# Designing a nanobody against the PKHD-type hydroxylase Neut_0373

The target is the Fe2OG dioxygenase domain of the PKHD-type hydroxylase Neut_0373 from Nitrosomonas eutropha.

Target sequence: KIMPPFFNRYSGKTNHYGFHVDNAMRMLPDGVGYVRADVSATLFLSNPQTYDGGELVINDTFGQQSVKLQAGSMVIYPSSSVHQVTPVTHGERIACFMFIQS

Starting nanobody, numbered sequentially along the chain: QVQLQESGGGLVQAGGSLRLSCAASGSIVSESIMTWYRQAPGKQREWVATMDPGGQTIYASSVEGRFTLSRDNAKNTVYLQMNSLKPEDTAVYYCNLLRLLRGYWGQGTQVTVSS

Predicted structure:
């Protein structure tokens, strides 16, 4: 099951809000229950040369990795690993974030 | 087999309009993330606009307010209405369909905007 995708636009000194997924559990929109997001994916829409910062930081048991890919590229990772997108200090970062429940 | 066919490109004077079409077969547009990209000679492919399965749209800053993404689910087709065209919009425009984490590309349609 794929949760509805979420577009993010970060630019300038603003838009430091990203997804924080501590335990891969999310409240359903109606507040009735929770859905487990097993896999996350980020589709990069902006070319990396057009903005500064905006790295997707993925934590795993062996450390922290920063990801900033070409427009049209997608990264797939366990939902429990994603903690933030770093601030965009110049330019504009556009990406599409997806949760996938297996 | 998924196939995408872009059409609607051509030569237009600055300030003019064109509507691009991307007709899909072998996959379902209304269940896909549909994206337009463009590539000018000697430049990297650039993102233009994206529509999610729910119909929400997002645009590159360089085209926002001038370009409009829409779709016709009965025809399994997505459209890019391009208004107030500028010479810098000159490029080959490509449609991309992403469904079930698989992406497919069309062959592109040329848009040329003369000054």
């Amino acid at each position: 099951k794929i949760m509805p995708p979420f577009f993010n636009r970060y630019s300038g000194k603003t838009n430091h809000y990203g997804f924080h997924v501590d335990n891969a559990m999310r409240m359903l929109p109606d507040g009735v229950g929770y859905v487990r997001a097993d896999v996350s994916a980020t589709l990069f829409l902006s070319n990396p040369q057009t903005y500064d910062g905006g790295e997707l930081v993925i934590n795993d048991t062996f450390g922290q990795q920063s990801v900033k890919l070409q427009a049209g590229s997608m990264v797939i990772y366990p939902s429990s690993s994603v903690h933030q997108v770093t601030p965009v200090t110049h330019g504009e970062r556009i990406a599409c974030f997806m949760f996938i429940q297996s | 087999q998924v196939q995408l066919q872009e059409s609607g490109g051509g030569l237009v004077q600055a300030g003019g309009s064109l509507r691009l079409s991307c007709a899909a077969s072998g996959s379902i547009v209304s269940e896909s993330i549909m994206t337009w990209y463009r590539q000018a000679p000697g430049k990297q492919r650039e993102w233009v606009a994206t529509m999610d399965p729910g119909g929400q749209t997002i645009y590159a800053s360089s085209v926002e307010g001038r370009f409009t993404l829409s779709r016709d689910n009965a025809k399994n087709t997505v459209y890019l209405q391009m208004n107030s065209l500028k010479p810098e919009d000159t490029a080959v425009y490509y449609c991309n369909l992403l469904r079930l984490l698989r992406g497919y590309w069309g062959q592109g349609t040329q848009v040329t905007v003369s000054s």

Every structure and outcome here is a computer prediction rather than a laboratory measurement.

## Round 1: Thr50→Arg

In simulations of the complex, the Thr50→Arg variant is predicted to bind less favorably than the starting design, our first incumbent. Thr50, in the binder's CDR2, rests against the target's Phe7. With arginine, no reliable binding arrangement emerges. A long, charged side chain probably fits poorly beside this aromatic ring.

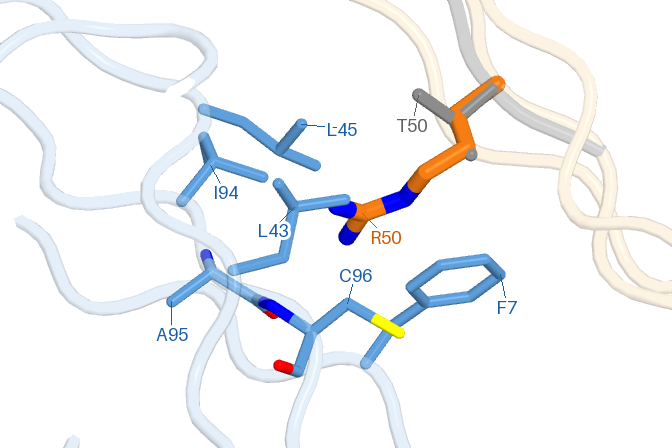
Thr50→Arg overlaid on the earlier pose near target Phe7, Leu45 and Ile94, with the old side chain gray, the new one orange and target residues blue. Only one of the repeated predictions is pictured each time, with dashes for its possible hydrogen bonds; only those that persist from model to model count as bonds in the text.

## Round 2: Thr50→Tyr

Checked in silico, Thr50→Tyr looks like a downgrade. Tyrosine could in principle stack with target Phe7, but the threonine's contact again gives way to an uncertain pose. Since arginine and tyrosine are both much larger than threonine, limited room is a plausible common cause.

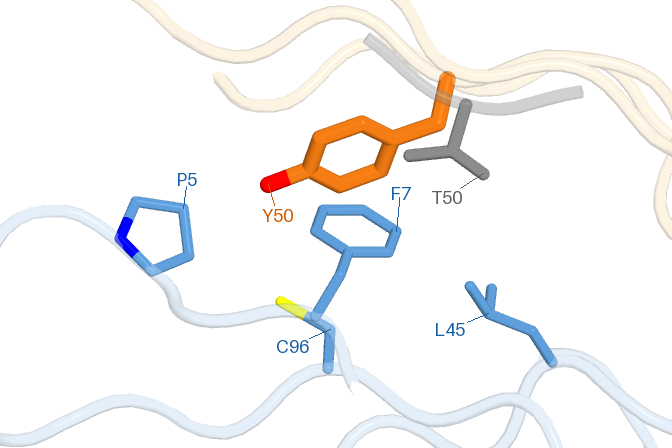
Thr50→Tyr with target Pro5, Phe7, Leu45 and Cys96.

## Round 3: Leu98→Lys

With the incumbent as the baseline, Leu98→Lys lowers predicted affinity. The binder's Leu98, in CDR3, lies against target Met74, whereas the lysine variant cannot be placed with confidence. Burying a charge without a partner is costly, which may be the difficulty on this nonpolar surface.

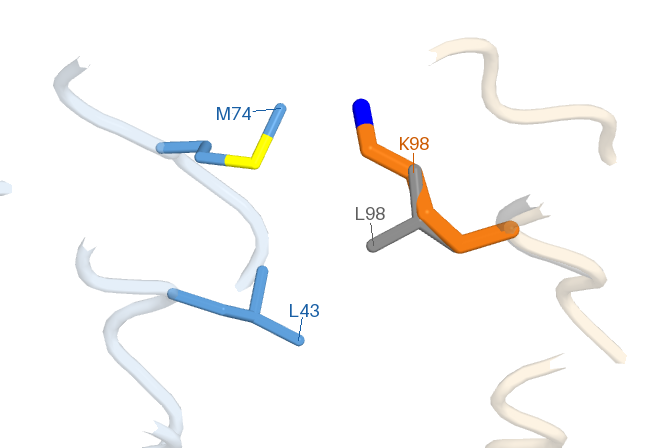
Leu98→Lys overlaid on the earlier pose, with target Leu43 and Met74.

## Round 4: Leu101→Thr

The binder is altered by Leu101→Thr, and its modelled grip loosens. This CDR3 leucine meets target Met74 and Ile100; with threonine, the docking becomes unreliable. Shorter and more polar, threonine presumably covers these hydrophobic side chains less well.

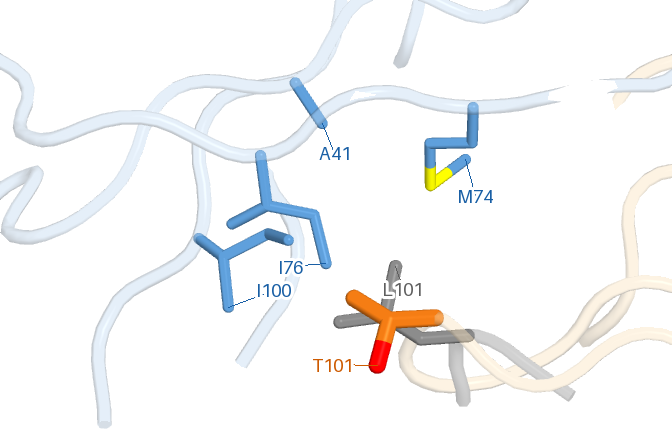
Leu101→Thr with target Met74, Ile76 and Ile100.

## Round 5: Asp52→Leu

With Asp52→Leu, predicted binding improves greatly. Asp52, in CDR2, holds a carboxylate against target Pro5 and Phe7, neither of which can balance its charge. Leucine keeps those contacts and adds target Phe6. Replacing the charge with a similarly sized hydrocarbon probably explains the gain, which comes despite a lost hydrogen bond between binder Ser61 and target Glu92. This variant becomes the incumbent.

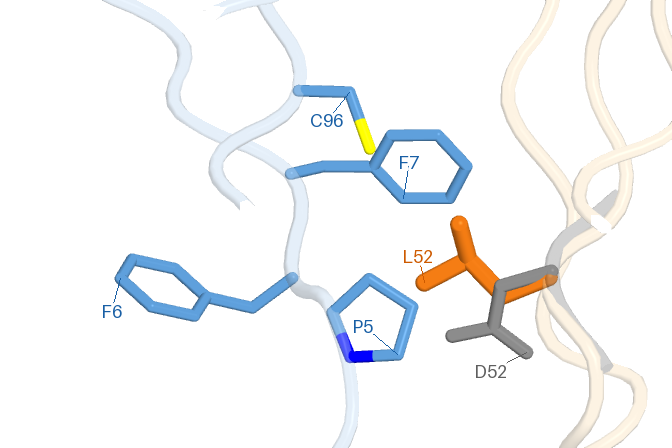
Asp52→Leu with target Pro5, Phe6, Phe7 and Cys96.

## Round 6: Ile58→His

In simulations, the Ile58→His variant is predicted to bind more favorably than the incumbent. In CDR2, Ile58 touches target Phe7, Arg9 and Ile94, while histidine retains only Phe7.

The surroundings shift too. Binder Tyr37 gains contact with target Leu45, binder Trp47 meets target Phe7, and the backbone of binder Tyr59 hydrogen-bonds to target Arg9. Meanwhile, binder Thr50 loses target Phe7, and binder Leu52 draws away from target Phe6 and Phe7. The benefit may lie in this resettling as much as in the histidine ring itself. His58 is carried forward alongside Leu52.

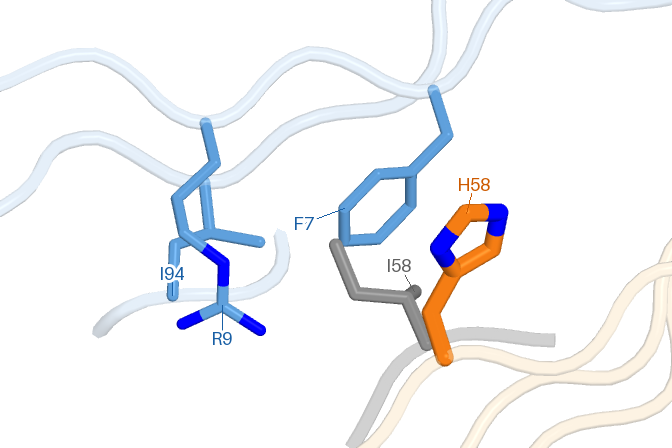
Ile58→His with target Phe7, Arg9 and Ile94.

## Round 7: Leu101→Met

Evaluated in silico, Leu101→Met looks like a large downgrade. In the incumbent, Leu101 nestles against target Met74, Ile76 and Ile100. Methionine trades Ile76 for target Ala41, and binder Tyr37 loses target Leu45. Hydrophobicity alone seems insufficient: a flexible, unbranched chain may fill this site less well than leucine, although the contacts hardly explain so large a drop.

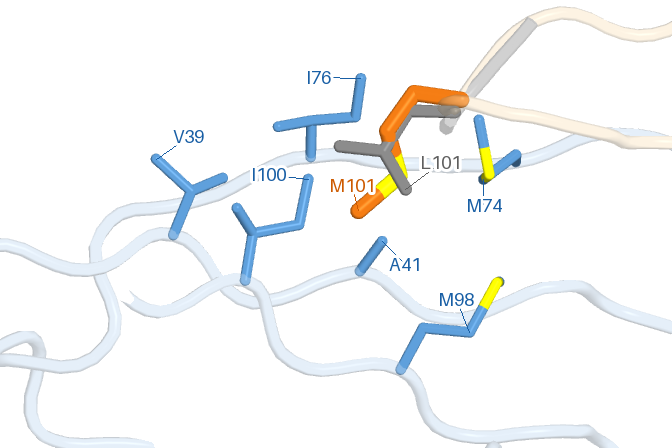
Leu101→Met with target Ala41, Met74, Ile76 and Ile100.

## Round 8: Pro53→Tyr

Relative to the incumbent, Pro53→Tyr reduces computed affinity. The CDR2 proline sits against target Pro5. Tyrosine keeps that contact and reaches target Ile2, but binder Leu98 parts from target Leu43. Proline restricts the backbone, so its role in shaping the loop may be worth more than the added reach.

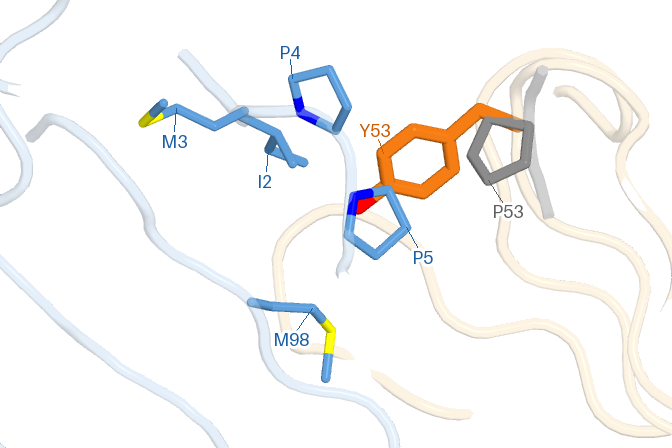
Pro53→Tyr with target Ile2, Pro5 and Met98.

## Round 9: Tyr59→Glu

The mutation Tyr59→Glu leaves the binder's predicted grip about as it was. This CDR2 residue hydrogen-bonds to target Arg9 through its backbone, which glutamate does equally well. The new negative charge forms no salt bridge with that arginine, and the incumbent keeps Tyr59.

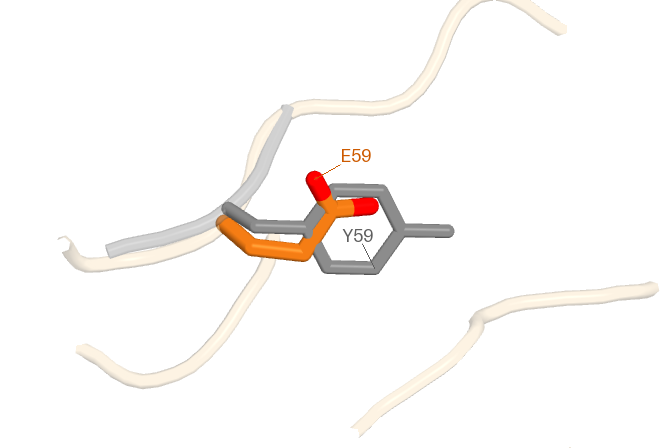
Tyr59→Glu, with no target residue close enough to be drawn.

## Round 10: Ile33→Arg

With Ile33→Arg, modelled binding weakens sharply. Ile33, in CDR1, contacts target Pro5 and Met98, and the arginine variant has no dependable pose. The likely reason is that a bulky, charged group is forced onto a hydrophobic patch.

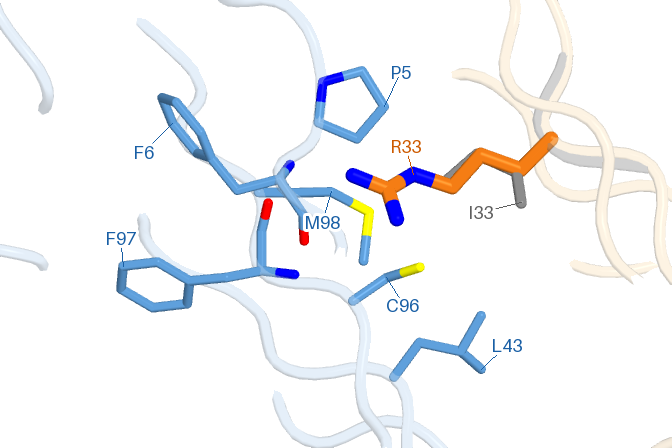
Ile33→Arg overlaid on the earlier pose, with target Pro5, Leu43, Cys96 and Met98.

## Round 11: Leu98→Met

In the simulated complex, the Leu98→Met variant is expected to bind less favorably than the incumbent. Binder Leu98 touches target Leu43, Met74 and Met98; methionine keeps Leu43 and Met74 only. Binder Ile33 moves from target Met98 to Leu43 and Cys96. Binder Tyr37 gives up packing against target Leu45 and Gly72 while gaining a hydrogen bond to the Leu45 backbone.

Since methionine is uncharged, lysine's charge cannot be the whole lesson at this position. Both replacements are long and unbranched, suggesting that leucine's compact shape matters.

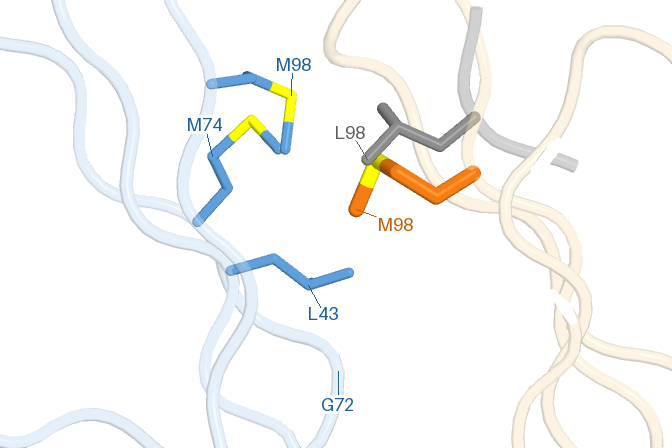
Leu98→Met with target Leu43, Gly72, Met74 and Met98.

## Round 12: Tyr59→Trp

Tested in silico, Tyr59→Trp looks like a step down. The backbone hydrogen bond to target Arg9 persists, and the larger ring adds no target contact. The contacts do not explain this loss.

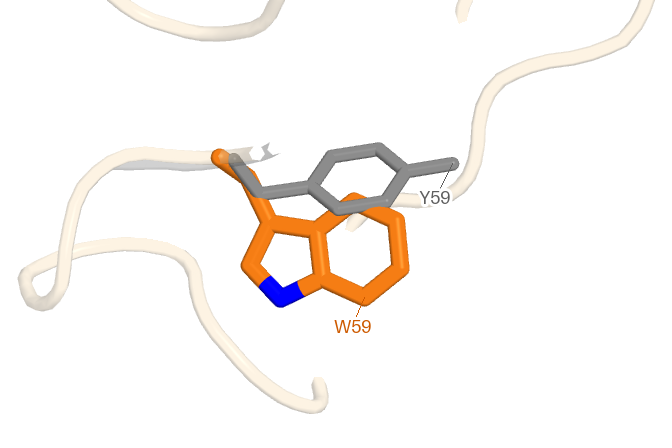
Tyr59→Trp, with no target residue near enough to be shown.

## Round 13: Tyr59→Gln

Against the incumbent's baseline, Tyr59→Gln keeps predicted affinity roughly level. Once again the backbone bond to target Arg9 survives. The position appears to tolerate polar side chains, charged or neutral, though tryptophan shows that the choice is not entirely free. Tyr59 stays.

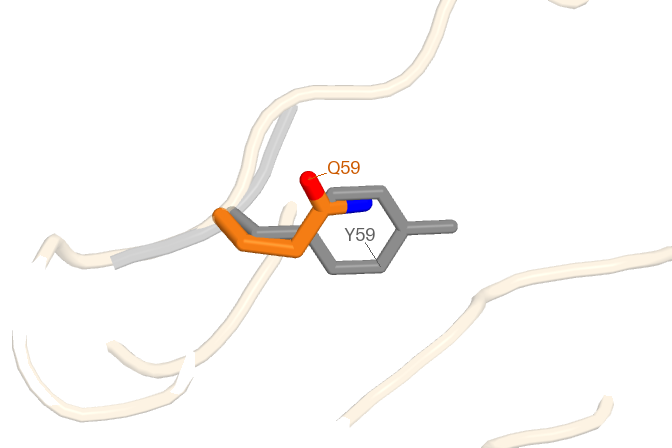
Tyr59→Gln, with no target residue within drawing range.

## Round 14: Pro53→Val

The binder receives Pro53→Val, and its computed grip loosens considerably. Unlike proline, valine makes no lasting contact with target Pro5 or any other target residue. Elsewhere, binder Tyr37 loses target Leu45, and binder Leu100 loses target Ile2. Both replacements tried here disturb distant contacts, consistent with proline helping to seat the whole binder. Tyrosine may suffer less because it still reaches Pro5.

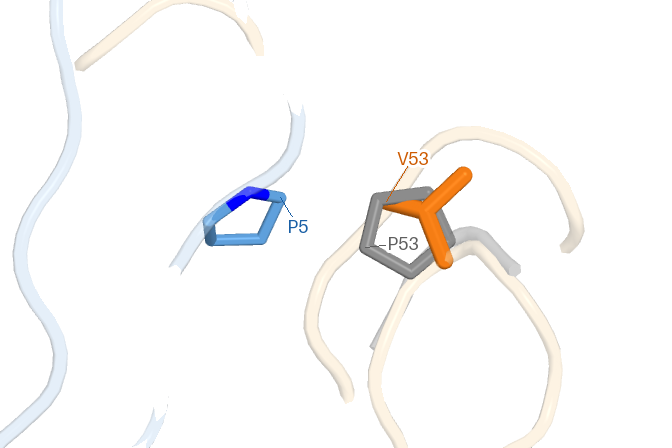
Pro53→Val with target Pro5.

## Round 15: Leu101→Tyr

With Leu101→Tyr, binding is predicted to weaken. Tyrosine touches the same target residues as leucine, namely Met74, Ile76 and Ile100, so the contacts alone give no explanation. Taken with threonine and methionine, the result suggests a site that suits leucine's particular size and shape.

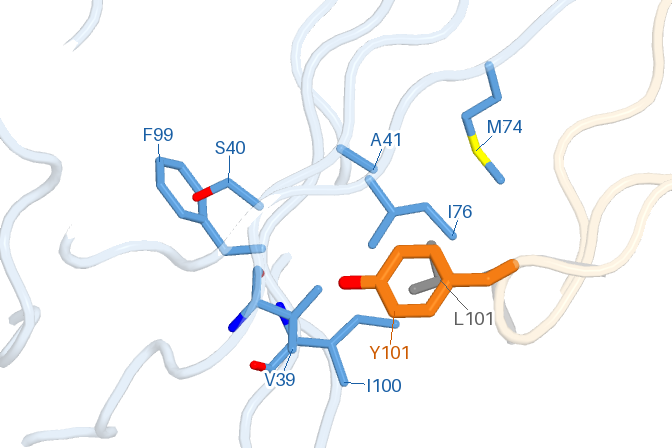
Leu101→Tyr with target Ala41, Met74, Ile76 and Ile100.

## Round 16: Leu52→Ile

In simulations with the target, the Leu52→Ile variant is predicted to bind less favorably than the incumbent. At this stage Leu52 only grazes target Pro5, Phe7 and Cys96. Isoleucine settles against Pro5, but binder Leu98 loses target Leu43. The two isomers are similarly hydrophobic, so isoleucine's branching nearer the backbone may be what unsettles the fit.

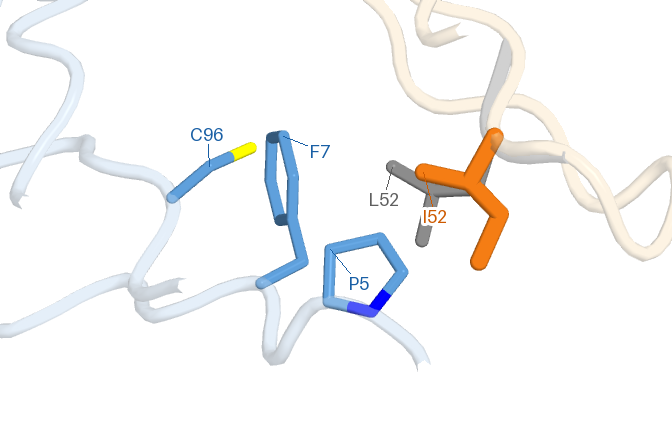
Leu52→Ile with target Pro5, Phe7 and Cys96.

## Round 17: Gly103→Gln

Checked in silico, Gly103→Gln looks like an upgrade. Gly103, in CDR3, has no persistent contact with the target, whereas glutamine hydrogen-bonds to the backbone of target Gly72. Its amide plausibly adds a polar anchor beside the hydrophobic patch without displacing an existing contact. This variant becomes the incumbent.

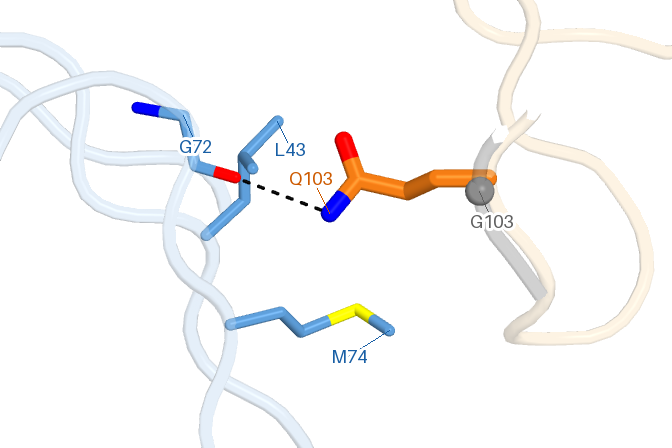
Gly103→Gln with target Leu43, Gly72 and Met74.

## The resulting design

The best design overall carries Asp52→Leu, Ile58→His and Gly103→Gln. It is predicted to bind far better than the starting nanobody, with a confidently modelled interface.

Final sequence: QVQLQESGGGLVQAGGSLRLSCAASGSIVSESIMTWYRQAPGKQREWVATMLPGGQTHYASSVEGRFTLSRDNAKNTVYLQMNSLKPEDTAVYYCNLLRLLRQYWGQGTQVTVSS

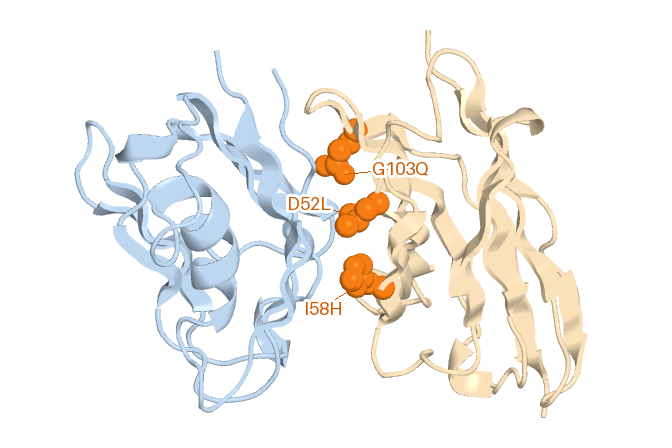
The whole final complex, with the target pale blue, the binder pale orange and the side chains that differ from the start as orange spheres.

## What this target wants from a binder

The predictions favor closely fitted nonpolar side chains across a largely hydrophobic face of strands and adjoining loops. Binder Ile33 covers target Pro5 and Met98, and binder Pro53 also meets target Pro5. Binder Leu98 covers target Leu43, Met74 and Met98, while binder Leu101 ends up against target Ile76, Met98 and Ile100. Near target Phe7, the preferred binder residues are a small threonine at 50, leucine at 52 and histidine at 58.

The framework also carries the modelled interface, although its residues were not varied. Binder Tyr37 lies against target Leu45, Ala71 and Gly72, binder Trp47 against target Phe7, Leu45 and Ile94, and binder Trp105 against target Gly72.

Hydrogen bonds complete the fit. Binder Gln103 reaches the backbone of target Gly72, while binder Gln44 and Arg45 engage target Asn47. Binder position 59 holds target Arg9 through its backbone and accepts tyrosine, glutamate or glutamine.

The predictions argue against the charged residues seen at binder positions 33, 50, 52 and 98, extra bulk at 50, tryptophan at 59 and replacing Pro53. They also discourage seemingly conservative swaps of the leucines at 52, 98 and 101, where shape appears to matter as well as hydrophobicity.